Designing a nanobody against a carboxypeptidase regulatory-like domain-containing protein

The target is a carboxypeptidase regulatory-like domain-containing protein from Planctomycetaceae.

Target sequence: MYLMSRQFCFMAIMLGASLCLPACSQQTGPERFRVSGTVTYEGEPVPAGSISFEPDSSKGNSGPGTLVEIHDGKFDTGTRKGVIEGAMIARIIGYDGVKLPESDLGKTIFPQKSVSLELPAEDSTQDIELTADK

Starting nanobody, numbered sequentially along the chain: QVQLVESGGGLVQPGGSLRLSCAASGFISNFKYLGWYRQAPGKQRELVARFTSGGSIEYADSVKGRFTISGDNAKNTVYLQMNSLKPEDTAVYYCNAVLYVEGSPNVYDMYWGQGTQVTVSS

Co-folded model of the target and the binder:
């Protein structure tokens, strides 16, 4: 039947055409950008923790937040998922990285910090330097 | 995408109890973190209690032994039982969900509820 031959031709074309992947990469959702960088506290790399990038609604930004893990003072959202552009409040939690029965990352090493940022409409580096006073 | 709605806040006397609920729409069972934060006037939002994906529960030191987090997967709901309430527990309580993003192992989508007010005063 012509339905079977059409389905077979579509499957064969799809297998051959799948070697041309650029069209599949163009079907992503709203544009997001890679954000990477370092996090220090009193000059030392933060061993473990997280940064939450929350759109700053007081400055007109909106959308869901993004959380990225800190490993050995570094973070990287990668290229598959990033952060939207615009005004952000970055909230940072840091841990000593010494696993405890009740905490995989250990104890907090400072009170939660907040930093105001402006993220560009492109991949960027954001190096965050925290101190006890700030 | 995901919406979180808190309920159960109110005015209570010191030593009293409240139970907060957070109902999720589009709730994803494979979360990284799921739990509760609070923000008192003039202070930053702080962790109260959360589940981790490894099955552990984290509590703030100030609430250990008094607060209990629990969940009902069938109702897509997380709870915070608050006992022996103190004036220092007065805050807006927020539900928080941190969800895995496919293909991005160190990056997560983060959602907050609108908050529910808890006031502890005589």
């Amino acid at each position: 039947m012509y339905l079977m031959s059409r389905q077979f031709c579509f499957m064969a074309i799809m297998l051959g055409a799948s070697l041309c992947l650029p069209a599949c990469s163009q079907q992503t959702g709203p544009e997001r950008f890679r954000v990477s960088g370092t996090v220090t506290y009193e000059g030392e790399p933060v061993p473990a923790g997280s940064i939450s990038f929350e759109p700053d609604s007081s400055k007109g930004n909106s959308g869901p937040g993004t959380l990225v893990e800190i490993h050995d003072g570094k973070f990287d959202t990668g290229t598959r998922k990033g952060v939207i552009e615009g005004a952000m409040i970055a909230r940072i939690i840091g841990y000593d990285g010494v696993k405890l029965p009740e905490s995989d990352l250990g104890k907090t090493i400072f009170p939660q910090k907040s930093v105001s940022l402006e993220l560009p409409a492109e991949d960027s580096t954001q190096d965050i330097e925290l101190t006890a006073d700030k | 995408q995901v919406q979180l709605v808190e309920s159960g806040g109110g005015l209570v006397q010191p030593g009293g109890s409240l139970r907060l609920s957070c109902a999720a729409s589009g709730f994803i069972s494979n979360f990284k973190y799921l739990g509760w934060y609070r923000q008192a006037p003039g202070k930053q939002r702080e962790l109260v209690a959360r589940f981790t994906s490894g099955g552990s529960i984290e509590y703030a030191d100030s609430v250990k032994g008094r607060f209990t987090i629990s969940g009902d997967n069938a109702k897509n709901t997380v709870y915070l039982q608050m006992n022996s309430l103190k004036p220092e527990d007065t805050a807006v309580y927020y539900c928080n969900a941190v969800l895995y993003v496919e293909g991005s192992p160190n990056v997560y989508d983060m959602y907050w509820g609108q908050g529910t007010q808890v006031t502890v005063s005589s």

All structures and binding effects here are computer predictions, not measurements.

Is S104E/V107T in the binder's CDR3 predicted to help binding, hinder it, or neither? It helps, and this design becomes the current lead. Ser104 only grazes the target's Arg80 and Lys81, whereas Glu104 lies against Gly78 and Arg80 and hydrogen-bonds to that loop's backbone. Thr107 keeps valine's contact with the target's Thr77 and adds a hydrogen bond to its backbone. Either mutation could be responsible.

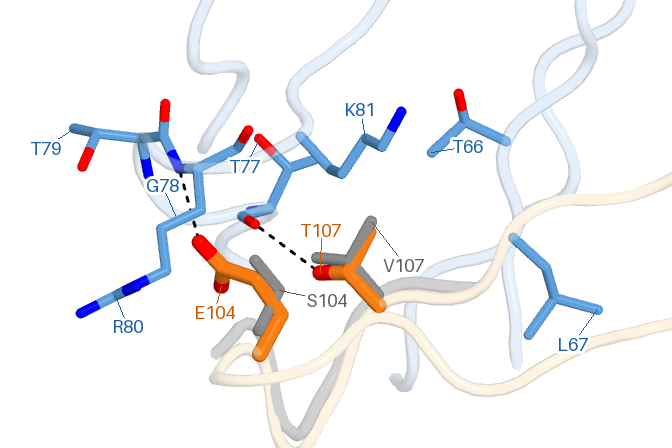
S104E/V107T near target Thr77, Arg80 and Lys81, with old side chains gray, new ones orange and target residues blue. Throughout, dashed lines are the polar contacts of just the one model drawn; some don't hold up in repeat predictions, and the text doesn't count them.

Does G103L/T107L bring stronger predicted binding than the current lead? No, it is far weaker. No reliable pose emerges, so the new contacts are unknown. Leucine cannot make Thr107's side-chain hydrogen bond to the target's Thr77, but replacing the flexible Gly103 may also strain CDR3.

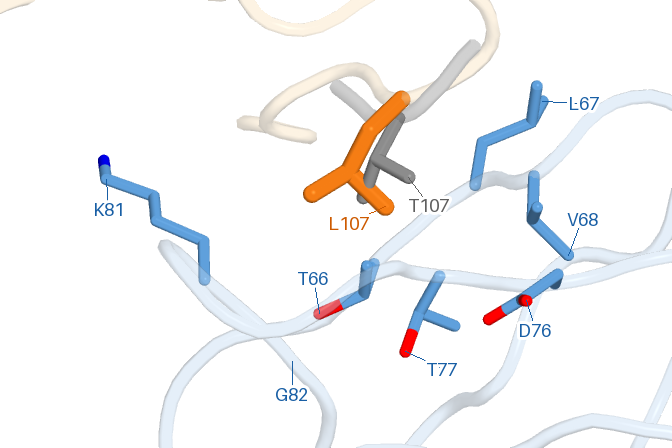
T107L near target Thr66, Thr77 and Lys81.

Will G103K/N106H/D109Y let the binder engage the target more strongly in the model? No, much less strongly. Lys103 brings a positive charge near the target's Arg80, and Tyr109 replaces aspartate's salt bridge to target Arg32 with packing on Arg32 and Lys81. These changes probably outweigh His106's added contacts with target Glu69 and His71.

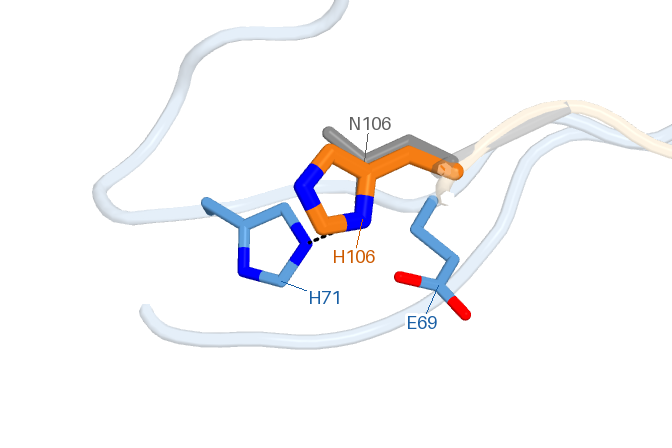
N106H beside target Glu69 and His71.

With Y108V/D109N, would the modelled complex be more or less stable? Far less stable, with no dependable pose. In the current lead, Tyr108 lies across the target's Leu67 and Glu69, while Asp109 pairs with target Arg32. Losing both the ring and the charge plausibly removes too much support.

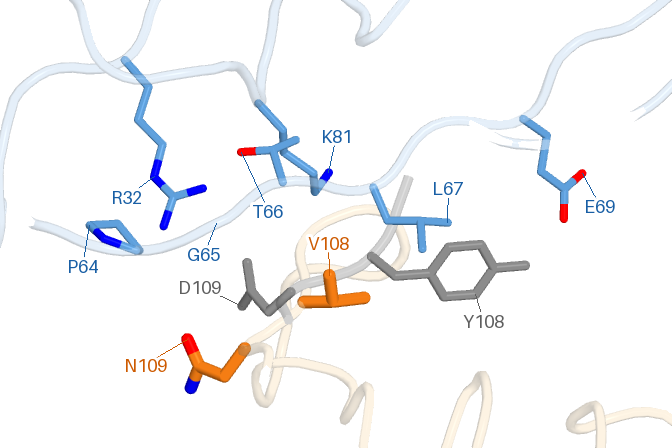
Y108V/D109N near target Arg32, Leu67 and Glu69.

Would you expect G103Y/D109Y to loosen the binder's hold? Yes, the predicted hold loosens greatly. Tyr103, like glycine, hardly reaches the target's Arg80. Tyr109 again rests on target Arg32 and Lys81 without a salt bridge, suggesting that this basic patch prefers an acid, though Gly103 has changed too.

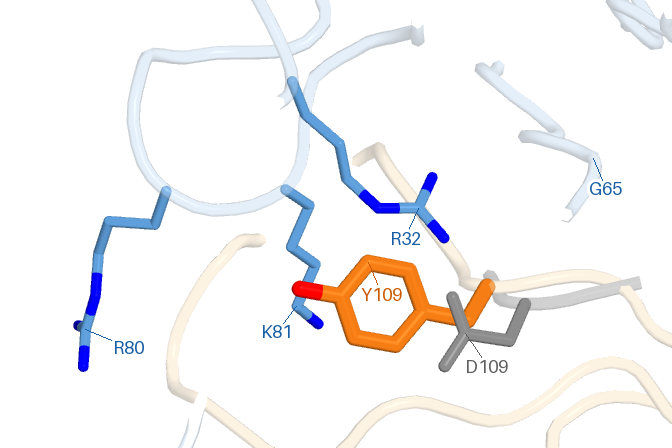
D109Y near target Arg32 and Lys81.

Does K32Y, in CDR1, gain or lose predicted affinity? It loses affinity. The binder's Lys32 only brushes the target's Glu69 in the current lead, while tyrosine packs against it and forms a hydrogen bond. The added contact does not explain the loss; a positive charge near Glu69 may simply be worth more.

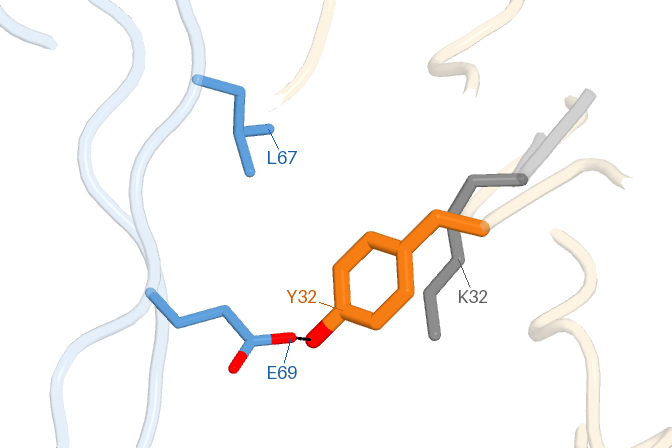
K32Y near target Leu67 and Glu69.

What is the predicted verdict on Y108F/D109N/M110L? A large hindrance. Phe108 keeps its packing but loses the hydrogen bond to the target's Glu69, and Asn109 gives up the salt bridge to target Arg32. Leu110 lacks methionine's backbone hydrogen bond with target Gly65. The pose also shifts, so the blame is hard to divide.

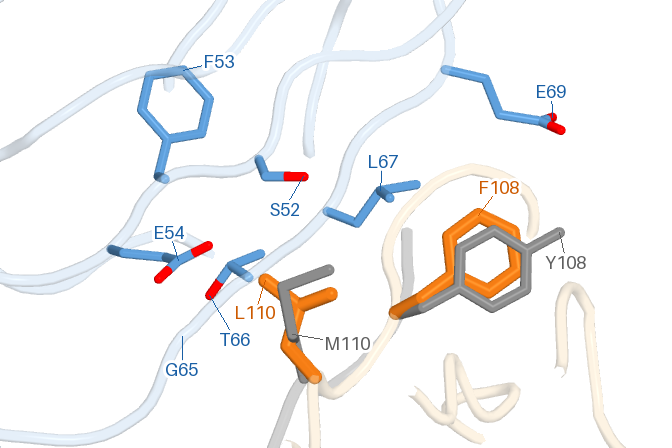
Y108F and M110L near target Gly65, Leu67 and Glu69.

Does G103K/Y108W strengthen binding in the model? No, binding weakens sharply. Lys103 now packs against the target's Arg80, an unpromising partner for a positive side chain. Trp108 still covers target Leu67 and Glu69, but lacks tyrosine's hydrogen bond to Glu69.

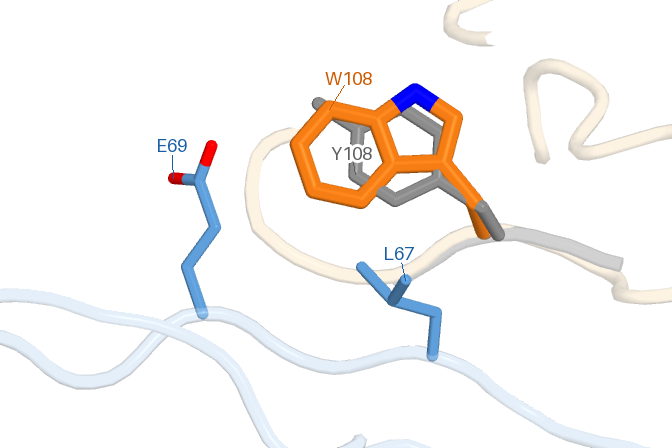
Y108W beside target Leu67 and Glu69.

Is V101Y/N106H/Y108W predicted to engage the target more strongly? No, far less strongly. Tyr101 extends valine's contact with the target's Lys81 to Arg80, and His106 adds a hydrogen bond to target Glu69. Trp108 again lacks tyrosine's bond to Glu69, making it a suspect, although it is never tested alone.

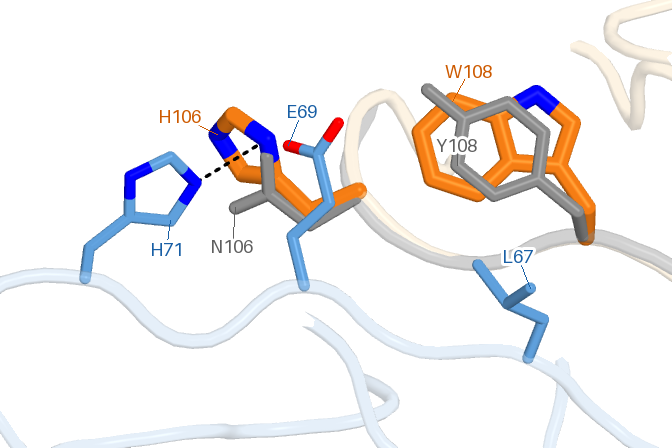
N106H and Y108W near target Leu67, Glu69 and His71.

Would E104R/Y108D/D109E make the computed complex more or less stable? Much less stable, and the binder finds no convincing pose. In the current lead's arrangement, Arg104 would face the target's Arg80 and Lys81, and Asp108 would face its Glu69. Repulsion is plausible at both places, while Glu109 keeps its charge but changes its reach.

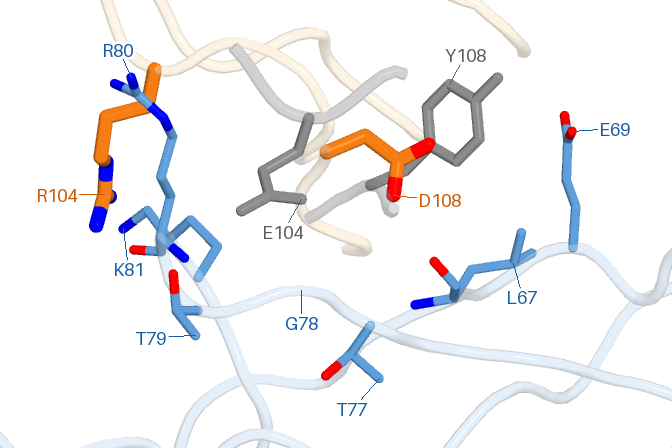
E104R and Y108D laid onto the current lead's pose, near target Glu69, Arg80 and Lys81.

Should we expect Y108R to loosen the hold? Yes, it loosens in the model. Arginine keeps the backbone hydrogen bond with the target's Leu67, packs on Leu67 and Glu69, and even forms a salt bridge with Glu69. Tyrosine's flat, hydroxyl-tipped ring apparently suits this surface better than a flexible charged chain.

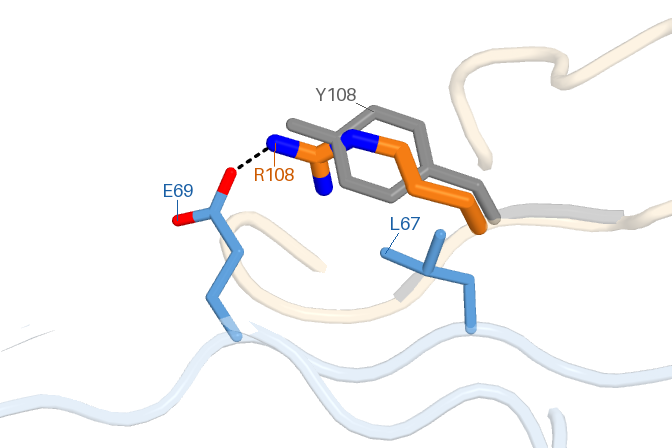
Y108R beside target Leu67 and Glu69.

Does the V101L/Y108S variant lose or gain computed affinity? It loses a great deal. Leu101 touches the target's Lys81 just as valine does. Ser108 retains only the backbone bond with target Leu67, so the missing ring is the likelier cause, despite new CDR1 contacts with target Glu69.

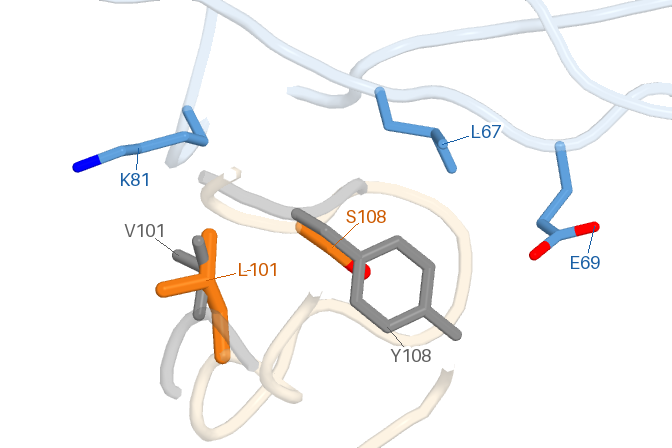
V101L/Y108S near target Leu67, Glu69 and Lys81.

Is M110T a predicted help or hindrance? A help, and it joins the current lead. Met110 packs on the target's Ser52 and Gly65 and pairs with the Gly65 backbone. Threonine keeps that pairing, lies along target Gly65 to Leu67, and adds hydrogen bonds to Glu54 and the Gly65 backbone, which likely explains the gain. Elsewhere, the binder's Arg45 loses its salt bridge to target Glu54, while its Arg50 gains a hydrogen bond to target Tyr95.

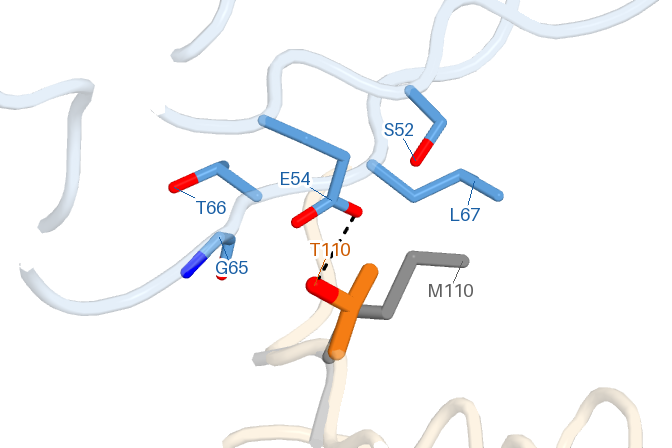
M110T near target Ser52, Glu54 and Gly65.

Does K32Y/G54R/N106D produce stronger modelled binding than the current lead? No, binding weakens. Tyr32 replaces a salt bridge that the binder's Lys32 now makes to target Glu69 with a hydrogen bond and packing. Arg54, in CDR2, pairs with the target's Asp104 but approaches its Lys99. Asp106 hydrogen-bonds to target His71 while sitting near the like-charged Glu69. K32Y is a suspect, having already hurt on its own.

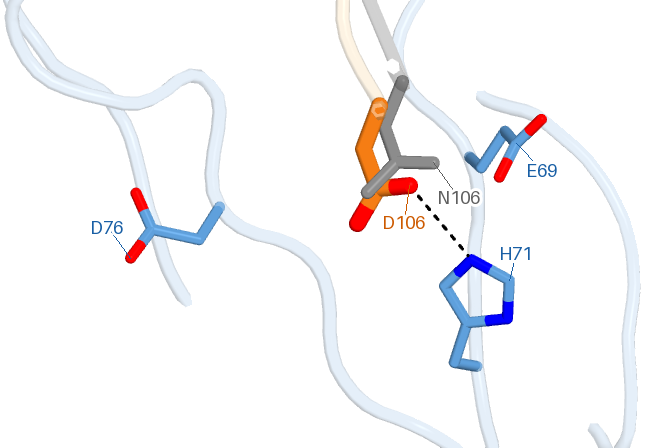
N106D near target Glu69, His71 and Asp76.

Will Y33I/V101Q/G103D give stronger predicted engagement? No, weaker. Gln101 adds a hydrogen bond to the target's Gly82 backbone, and Asp103 packs on target Arg80. However, Ile33 loses tyrosine's contact with target Leu67, and the neighboring Lys32 loses its salt bridge to target Glu69. The CDR1 losses may outweigh the CDR3 gains.

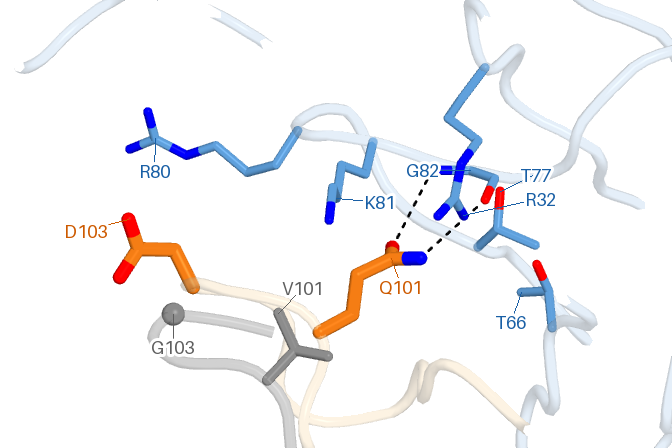
V101Q and G103D near target Arg80, Lys81 and Gly82.

With S53R/G54R/N106D, would the predicted complex be more or less stable? More stable, and all three mutations enter the current lead. Neither CDR2 position contacts the target steadily, before or after. Asp106 keeps asparagine's backbone pairing with the target's Glu69, packs against it despite their like charges, and hydrogen-bonds to target His71. Those same contacts appear in the weaker K32Y/G54R/N106D design, so they do not clearly explain the gain.

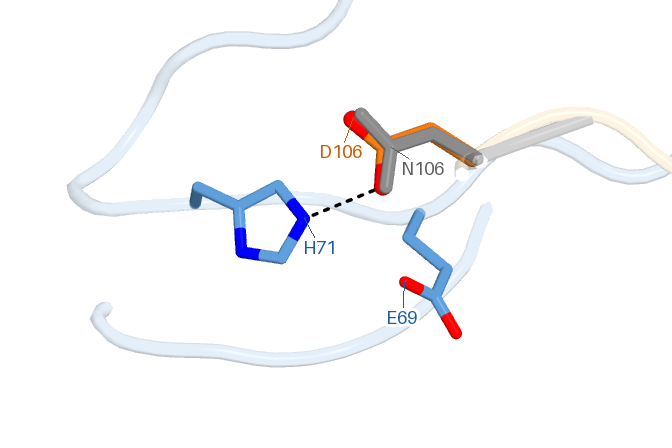
N106D beside target Glu69 and His71.

Would you expect R50Y, in CDR2, to loosen the hold? Yes, the modelled hold is far looser. Arg50 hydrogen-bonds to the target's Tyr95, which Tyr50 scarcely reaches. The binder's Glu58 also loses its bond to Tyr95, and its Arg45 and Leu47 lose contacts with target Arg91 and Gln112. Arginine seems to hold this whole patch in place.

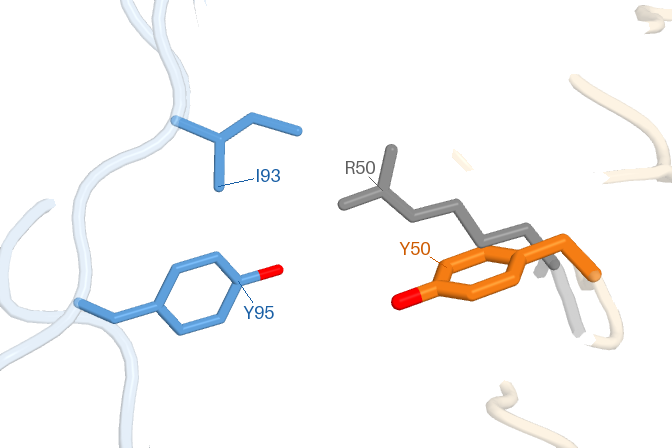
R50Y near target Ile93 and Tyr95.

Does T107I gain or lose predicted affinity? It loses affinity. Isoleucine extends threonine's packing on the target's Thr77 and Lys81 to Thr66 and Gly82, but cannot hydrogen-bond to the Thr77 backbone. The hydroxyl appears more valuable here than extra bulk, consistent with the earlier designs carrying valine or leucine.

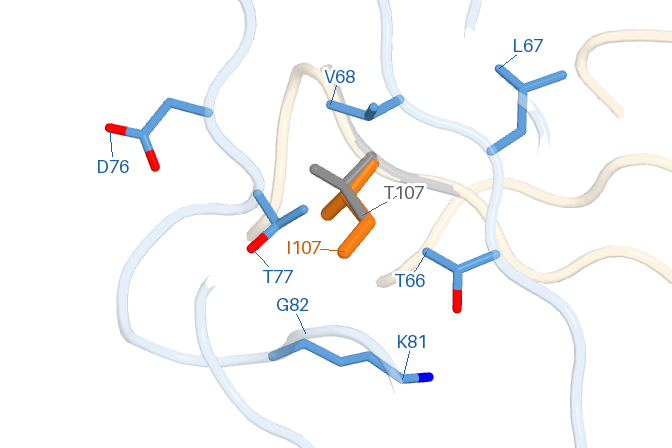
T107I near target Thr66, Thr77, Lys81 and Gly82.

The best design overall carries S53R/G54R/S104E/N106D/V107T/M110T. It is predicted to bind far better than the starting nanobody, with a confidently modelled interface.

Final sequence: QVQLVESGGGLVQPGGSLRLSCAASGFISNFKYLGWYRQAPGKQRELVARFTRRGSIEYADSVKGRFTISGDNAKNTVYLQMNSLKPEDTAVYYCNAVLYVEGEPDTYDTYWGQGTQVTVSS

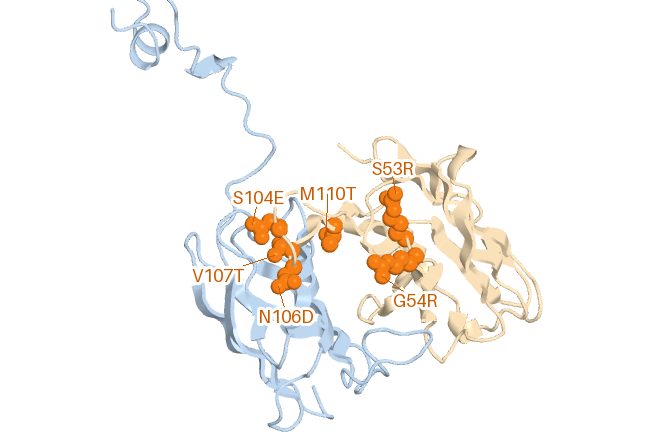
The final complex, with the target pale blue, the binder pale orange and side chains that differ from the start as orange spheres.

The predictions favor a CDR3 that runs along the target's strand from Gly65 to Glu69, pairing backbones through binder positions 106, 108 and 110. They favor tyrosine at 108, covering target Leu67 and bonding to Glu69, and threonine at 107 and 110, where small hydroxyl-bearing side chains reach the target's Thr77 backbone and Glu54. Acidic Glu104 and Asp109 appear to suit the target's basic Arg80, Lys81 and Arg32, though neither is tested alone. Outside CDR3, the predictions favor Lys32 facing target Glu69, and Arg50 joining Glu58 at target Tyr95. Arg53, Arg54 and Asp106 are supported only as a group.

The predictions argue against replacing Tyr108 or Arg50, putting tyrosine at 32, removing the charge at 109, or trading the hydroxyl at 107 for hydrophobic bulk. Every design that replaces Gly103 also fares worse, although always alongside other mutations. On this target, extra contact is a poor guide to predicted binding when it costs a well-placed hydrogen bond or charge.